Q: A tyrosine sits on a strand of the bacterial HigB family toxin, part of a type II toxin-antitoxin system, with lysines and arginines around it. What does this site ask of an 85-residue helical minibinder?

The target is: MHVITRKRLNDFAEKHPDAKSSLARWYAIIPKQQFLNFARLRGVFPHADQVGKFTVFNIGGNKVRLIAAIHYNRNKIYIRHVLTHQEYEAGKWKK

The starting binder is: DDEEYDYALDILDVAIDVKEDNGASSDDVKEVKNLVSVTKRKLRRVKKAGKKNEAEEIKSILEDLKEDFKDKYPELYEILDKSLQ

Structure prediction before any mutation:
């Protein structure tokens, strides 16, 4: 899948060095995959969840919530938010 | 039908996110938001018309916006270019 864009992921990794390797693993996997649908995506990311139009990834146990808009038929994934667990639970990203 | 329109909206929303993330001036962010708002109105009209060529018209509207970004907002130009390939 084509990832658009890496900036929010890289910015988070700079602020949170303990998440850097987990985010790097996520970014090593996603471009090599062509997921047909959410069920196939969950085969690789079993803790991924759908929240409205978004897919939420758990990365590094509970270190990171990555929130994306995924277009399976276009092989595109749009990174919307990269959050700590606390920021995610605060719910401001839902706006 | 809805998929083309919804994809276009996600592209436009990410363009705003990128502009805000890059530390742009409030004037530049406002200009991009205005261009996106005008583009969203055009997309709504195409969706309401429901014609057979809707996907081509949506793509043409986004190509026009892409060219509007070319000189002043090259990072947004690249996002639209990747999304429309």
């Amino acid at each position: 899948m084509h990832v658009i864009t890496r900036k929010r992921l890289n910015d988070f990794a700079e602020k949170h060095p303990d998440a850097k390797s987990s985010l790097a693993r996520w970014y090593a996997i996603i471009p090599k995959q062509q997921f047909l649908n959410f069920a196939r995506l969950r085969g690789v990311f079993p803790h991924a969840d759908q929240v409205g139009k978004f897919t939420v990834f758990n990365i590094g146990g509970n270190k990171v919530r990555l929130i994306a808009a995924i277009h399976y038929n276009r092989n595109k994934i749009y990174i919307r938010h990269v959050l700590t667990h606390q920021e995610y639970e605060a719910g401001k990203w839902k706006k | 039908d809805d998929e083309e329109y919804d994809y276009a909206l996600d592209i436009l929303d990410v363009a705003i996110d990128v502009k805000e993330d890059n530390g742009a001036s409030s004037d530049d962010v406002k200009e991009v938001k205005n261009l996106v708002s005008v583009t969203k109105r055009k997309l709504r009209r195409v969706k309401k018309a429901g014609k057979k060529n809707e996907a081509e018209e949506i793509k043409s509207i986004l190509e026009d916006l892409k060219e509007d970004f070319k000189d002043k907002y090259p990072e947004l130009y690249e996002i639209l270019d990747k999304s429309l390939q």

A: Every structure and outcome here is computed, and none is measured. That tyrosine is target Y78. Binder helix 1 lays Y7, I11 and V14 against it, while E4, D10, D17 and D21 pair with the target's basic residues. Binder helix 4 adds I79 and S83. This is our first working design.

Q: What does D21Y do in binder helix 1?

A: It ranks worse. Binder D21 rests against target R8 and forms a salt bridge with it. Tyrosine lacks that charge, a plausible cost, although the variant cannot be placed reliably on the target.

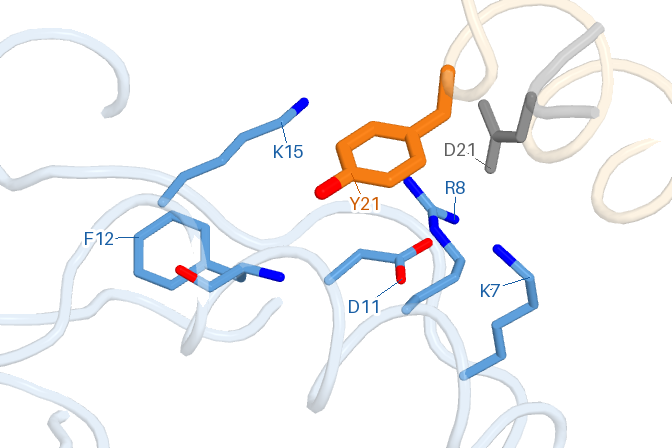
Binder D21Y near target K7, R8 and D11, with the old side chain gray, the new one orange and target residues blue. Each close-up shows one of several predicted models, with close polar atoms joined by dashes; the text counts only contacts that most of the models share.

Q: And Q85L, at the binder's C terminus?

A: This is computed to be unfavorable. Binder Q85 only grazes target K76, and leucine finds no lasting partner, so the contacts leave the loss unexplained.

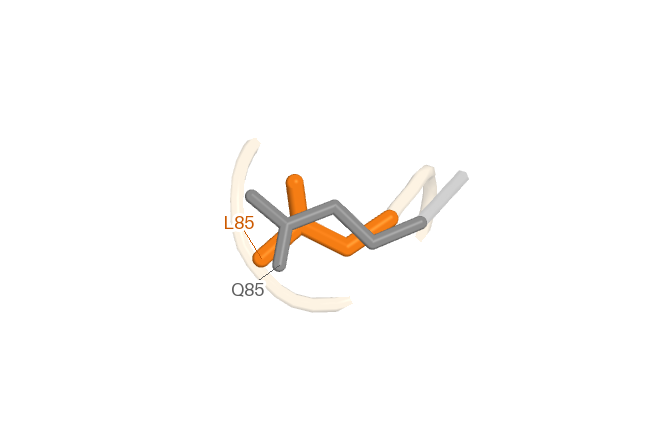
Binder Q85L, with no target residue near enough to draw.

Q: How does D13K in helix 1 fare?

A: It is predicted to destabilize the complex greatly. Binder D13 lies at the fringe of target K53 and R80. The variant's pose is uncertain, but a positive charge there would probably be repelled.

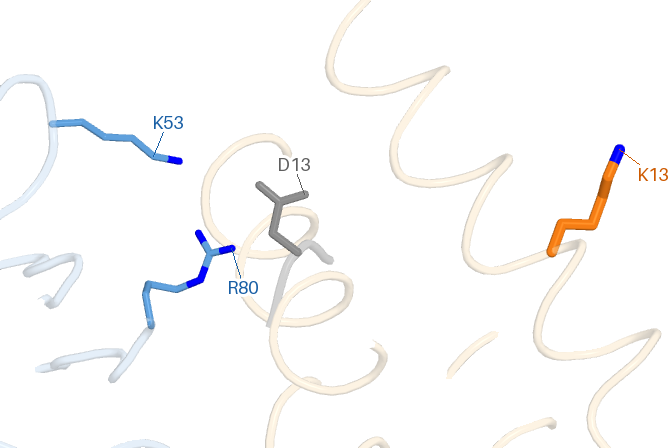
Binder D13K, overlaid on the earlier pose, with target K53 and R80.

Q: What about I11L, on the same helix?

A: The variant ranks worse. Binder I11 packs against target Y78, whereas leucine yields no dependable pose. Since both are hydrophobic and equal in size, the branching of the side chain may matter.

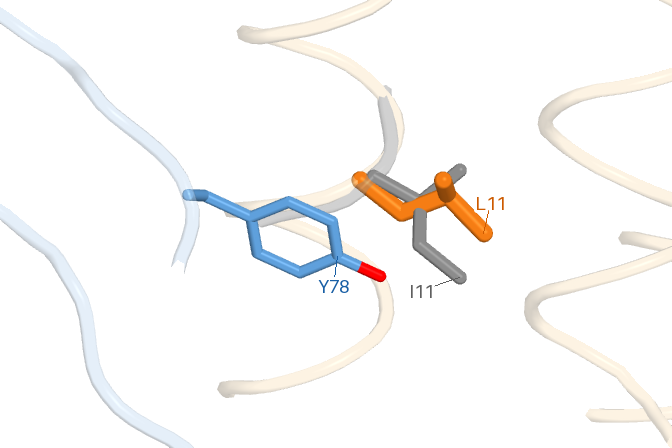
Binder I11L beside target Y78.

Q: Suppose V14E in helix 1 comes with K82E in helix 4?

A: Together they are predicted to be very damaging. Binder V14 lies against target Y78, and binder K82 brushes target K76. Putting a carboxylate into the hydrophobic patch could be costly, but the new pose is unresolved and neither substitution is isolated.

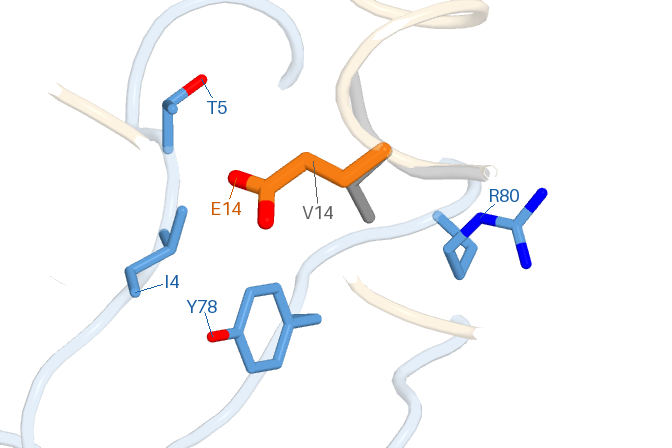
Binder V14E, overlaid on the earlier pose, with target I4, T5, Y78 and R80.

Q: What happens with D13W?

A: It ranks far worse, with no trustworthy placement. Tryptophan is neutral, so repulsion cannot account for both this and D13K. Each removes an acid near target K53 and R80 and adds bulk.

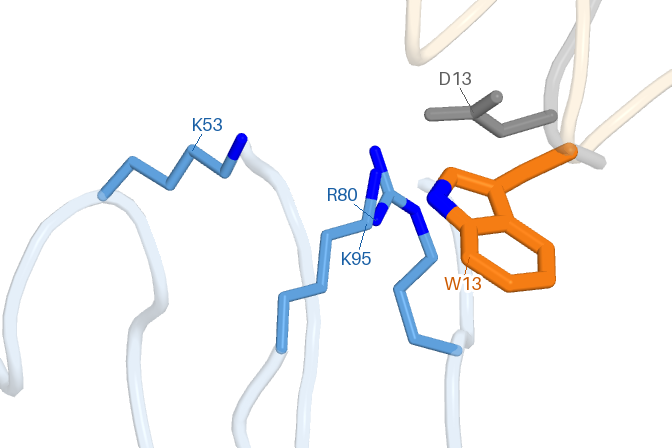
Binder D13W with target K53, R80 and K95.

Q: And D13R?

A: That is computed to be highly unfavorable, and the pose is again uncertain. Lysine, tryptophan and arginine all lose heavily, suggesting that a small acid suits target K53 and R80 even when direct contact is slight.

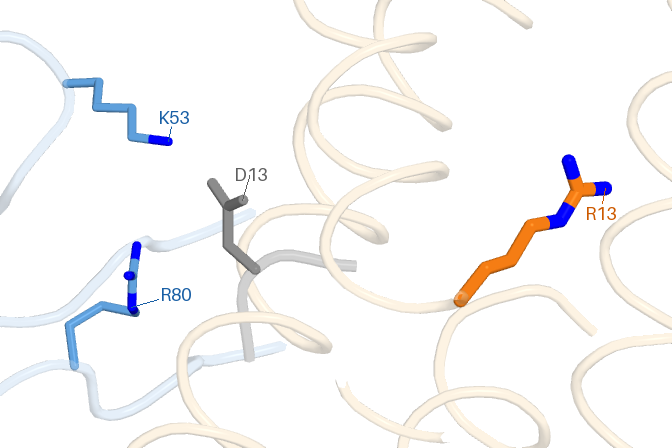
Binder D13R, overlaid on the earlier pose, with target K53 and R80.

Q: What does D17P do in helix 1?

A: It is predicted to destabilize the complex severely. Binder D17 forms salt bridges with target R8 and R80. Proline removes the charge and tends to disrupt helices, and without a reliable pose either could be responsible. The starting sequence remains the working design.

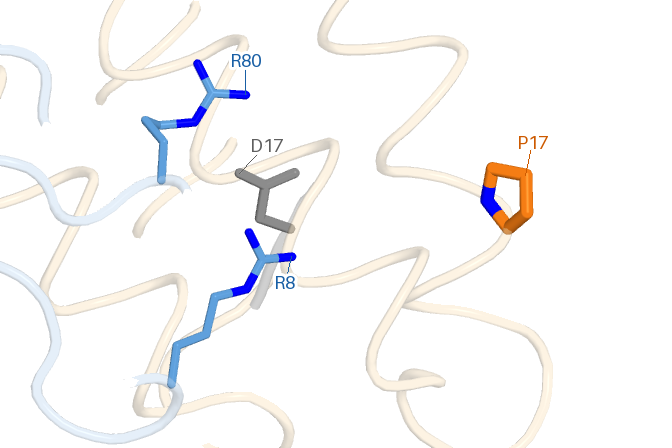
Binder D17P, overlaid on the earlier pose, with target R8 and R80.

Q: How about Y7W with K19I, both in helix 1?

A: This variant ranks far better and becomes the working design. Binder Y7 packs against target H71, R74, K76 and Y78 and hydrogen-bonds to Y78. W7 keeps all of this except the K76 contact, and its broader ring may fill the space better. Binder position 19 has no consistent target contact before or after. Elsewhere, binder I79 now reaches target I4, and binder Q85 gains a backbone hydrogen bond with target K76.

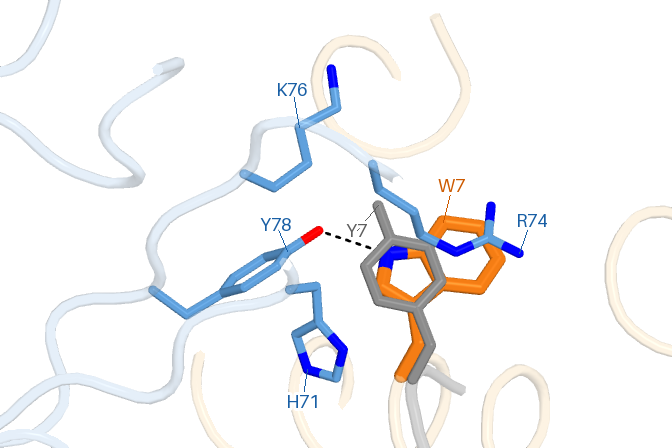
Binder Y7W among target H71, R74, K76 and Y78.

Q: What of E3G in helix 1 with S83F in helix 4?

A: The pair is predicted to be very damaging and gives no convincing pose. Binder E3 hydrogen-bonds to target N73, while binder S83 touches and hydrogen-bonds to target Y78. Neither new side chain can make those bonds, and phenylalanine may crowd the site, but their effects cannot be separated.

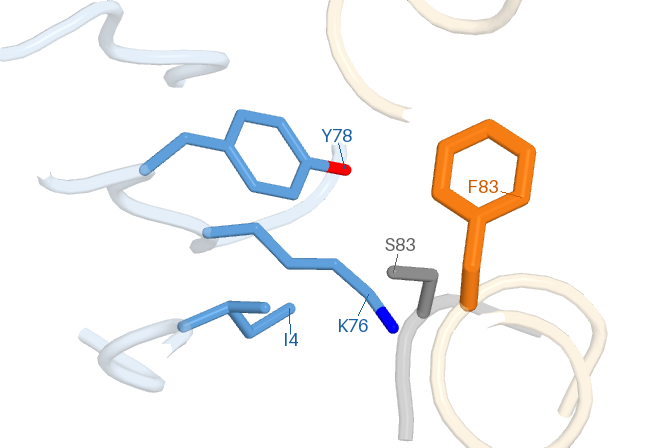
Binder S83F with target I4, K76 and Y78.

Q: What if W7Y restores the tyrosine while I19 stays?

A: It ranks far worse, which points to tryptophan as the source of the earlier gain. Binder Y7 has the same target partners as W7, including the hydrogen bond to Y78, though binder Q85 loses its backbone bond with target K76. The difference may lie in how closely the ring fits.

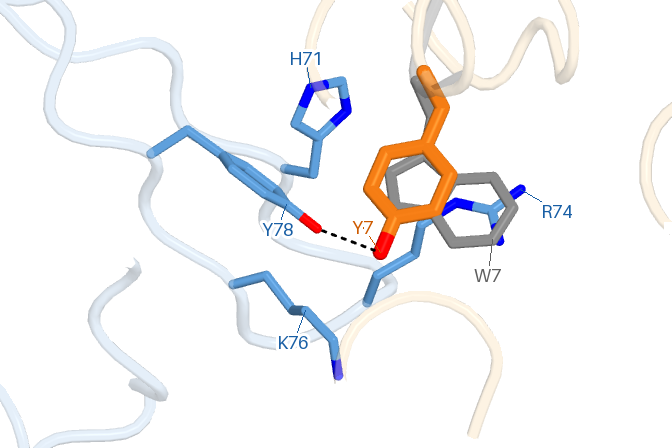
Binder W7Y among target H71, R74, K76 and Y78.

Q: How does S83A do?

A: It is computed to be strongly unfavorable. Alanine loses serine's hydrogen bond to target Y78 and only skims target I4, K76 and Y78. Binder I79 also leaves target I4, and a new contact between binder D10 and target Y78 evidently does not compensate.

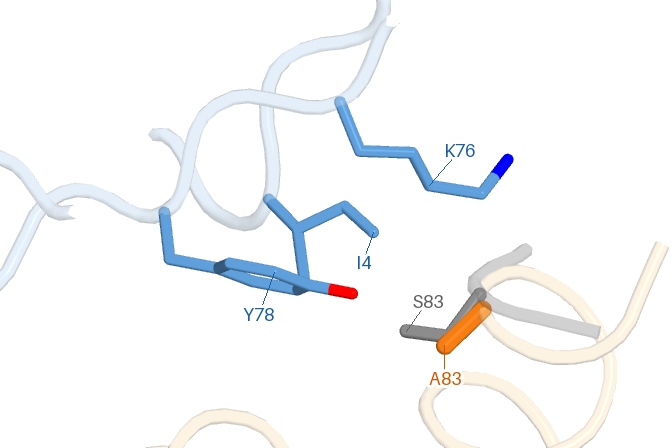
Binder S83A with target I4, K76 and Y78.

Q: And S83G?

A: Glycine also ranks far worse. It makes only glancing contact with target I4, R74 and K76, although binder D10 gains packing against target A69. Every replacement for S83 lacks its hydroxyl, so the bond to target Y78 is probably what matters.

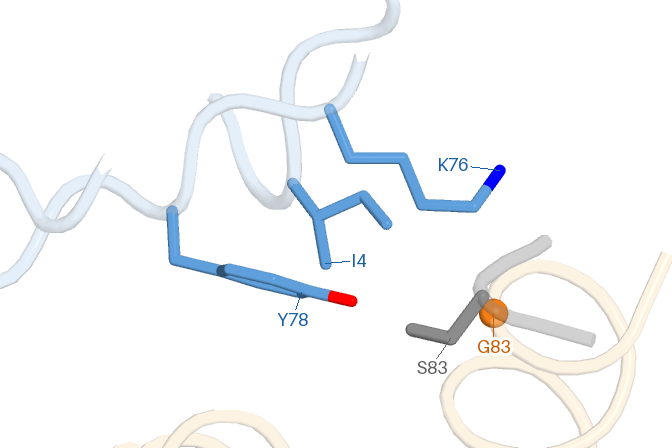
Binder S83G with target I4, K76 and Y78.

Q: What does E3Q do?

A: It is predicted to stabilize the complex and joins the working design. Binder Q3 keeps the hydrogen bond to target N73, binder E4 gains one to the same residue, and binder D10 settles against target A69. A neutral amide seems sufficient here and may let its neighbors sit better.

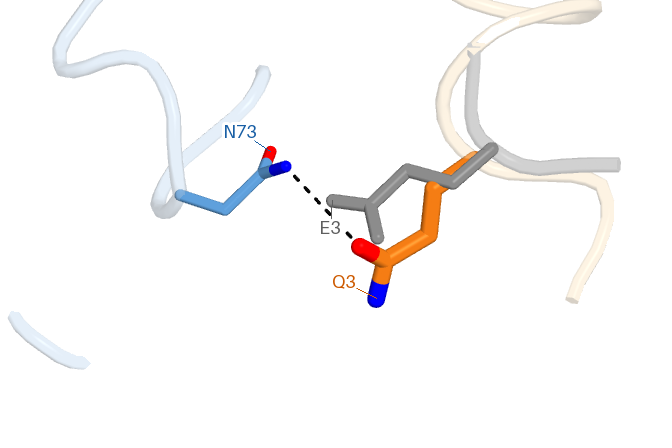
Binder E3Q beside target N73.

Q: What about W7D together with K59Q in helix 3?

A: The combination is computed to be highly unfavorable. Binder D7 forms salt bridges with target R74 and K76 and still bonds to Y78, but loses the packing against H71. Binder Q59 removes a positive charge near target R74. Among other shifts, binder E75 reaches target K7, while binder D17 loses its bridge to target R8. The new charge pairs probably cannot replace the large ring, though this variant does not isolate that effect.

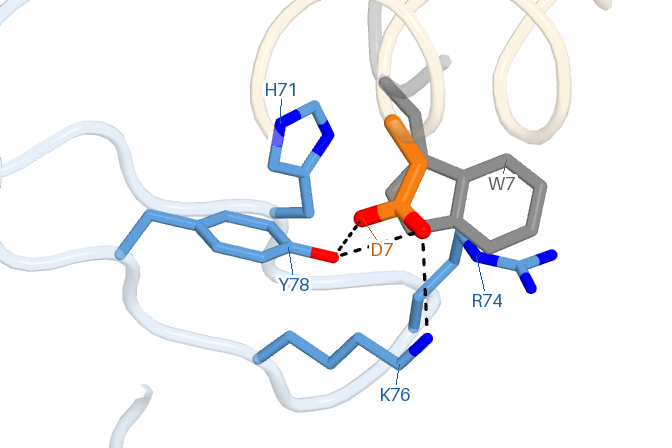
Binder W7D among target H71, R74, K76 and Y78.

Q: And W7F by itself?

A: It ranks worse. Phenylalanine packs against target H71, R74, K76 and Y78 but has no donor for the hydrogen bond to Y78. Binder E4, D10 and D13 also lose contacts with target N73, A69 and R80, respectively. Tryptophan's advantage seems to come from combining a broad ring with a donor.

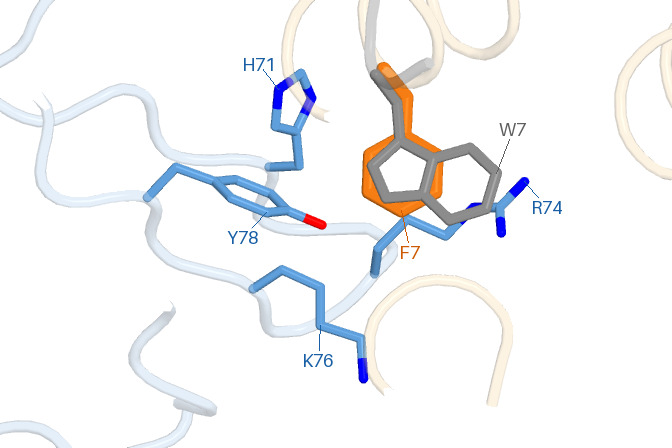
Binder W7F among target H71, R74, K76 and Y78.

Q: How do D17E and D21L fare together?

A: They are predicted to be tolerated, ranking about the same, and are not carried forward. Binder E17 keeps the salt bridges to target R8 and R80, while L21 gives up its bridge and merely brushes R8. Binder D10 gains a bridge to target R80, so gains and losses may cancel.

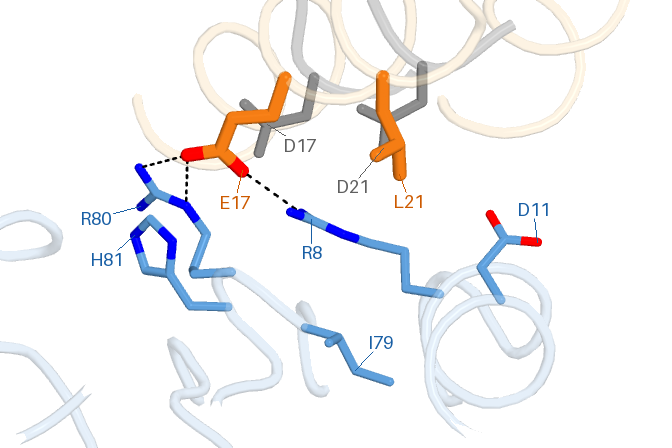
Binder D17E and D21L with target R8, D11 and R80.

Q: What does D10A do in helix 1?

A: It is predicted to be very damaging. Binder D10 bridges to target K53, hydrogen-bonds to H71 and touches A69. Alanine packs against target H71 and Y78 instead, apparently a poor exchange for those polar bonds.

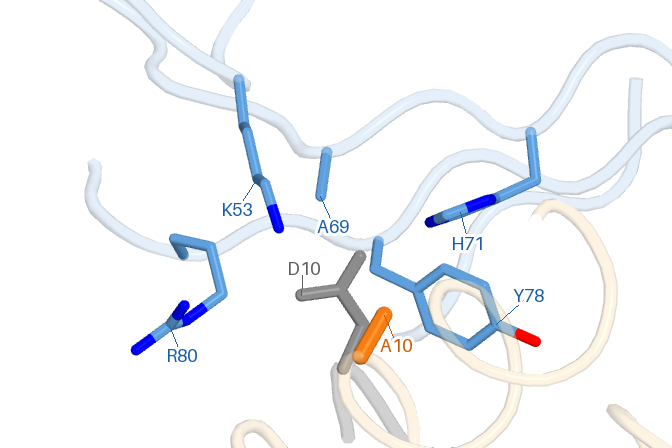
Binder D10A with target K53, A69, H71 and Y78.

Q: And D6N, on the same helix?

A: It is predicted to be advantageous and is kept. Both side chains only graze target H71, so the contacts do not explain the gain.

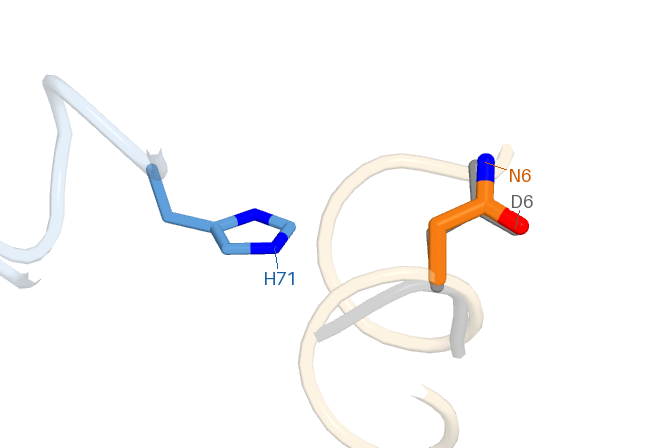
Binder D6N beside target H71.

Q: Which design ranks best overall?

A: The one carrying E3Q, D6N, Y7W and K19I. It ranks far better than the start, and its interface is predicted with confidence.

Its sequence is: DDQEYNWALDILDVAIDVIEDNGASSDDVKEVKNLVSVTKRKLRRVKKAGKKNEAEEIKSILEDLKEDFKDKYPELYEILDKSLQ

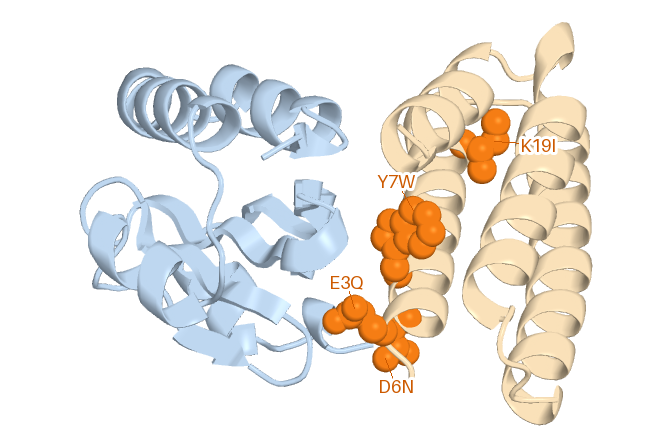
The whole final complex, with the target pale blue, the binder pale orange and side chains that differ from the start as orange spheres.

Q: So what does this target want from a binder?

A: The predictions favor a close fit around target Y78. That means tryptophan at binder position 7, which also covers target H71 and R74, the branched hydrophobic I11 and V14, and serine at 83 for its hydrogen bond. Binder I79 extends the packing to target I4 and T5.

Around that center, they favor binder acids facing target bases: E4 toward R74, D10 toward K53, D13 toward K53 and R80, D17 toward R8 and R80, and D21 toward R8. Placement seems to matter more than total charge, because neutral amides rank better than acids at binder positions 3 and 6.

They disfavor basic or bulky residues at binder position 13, proline at 17, smaller side chains at 7, and removing either the carboxylate at 10 or the hydroxyl at 83.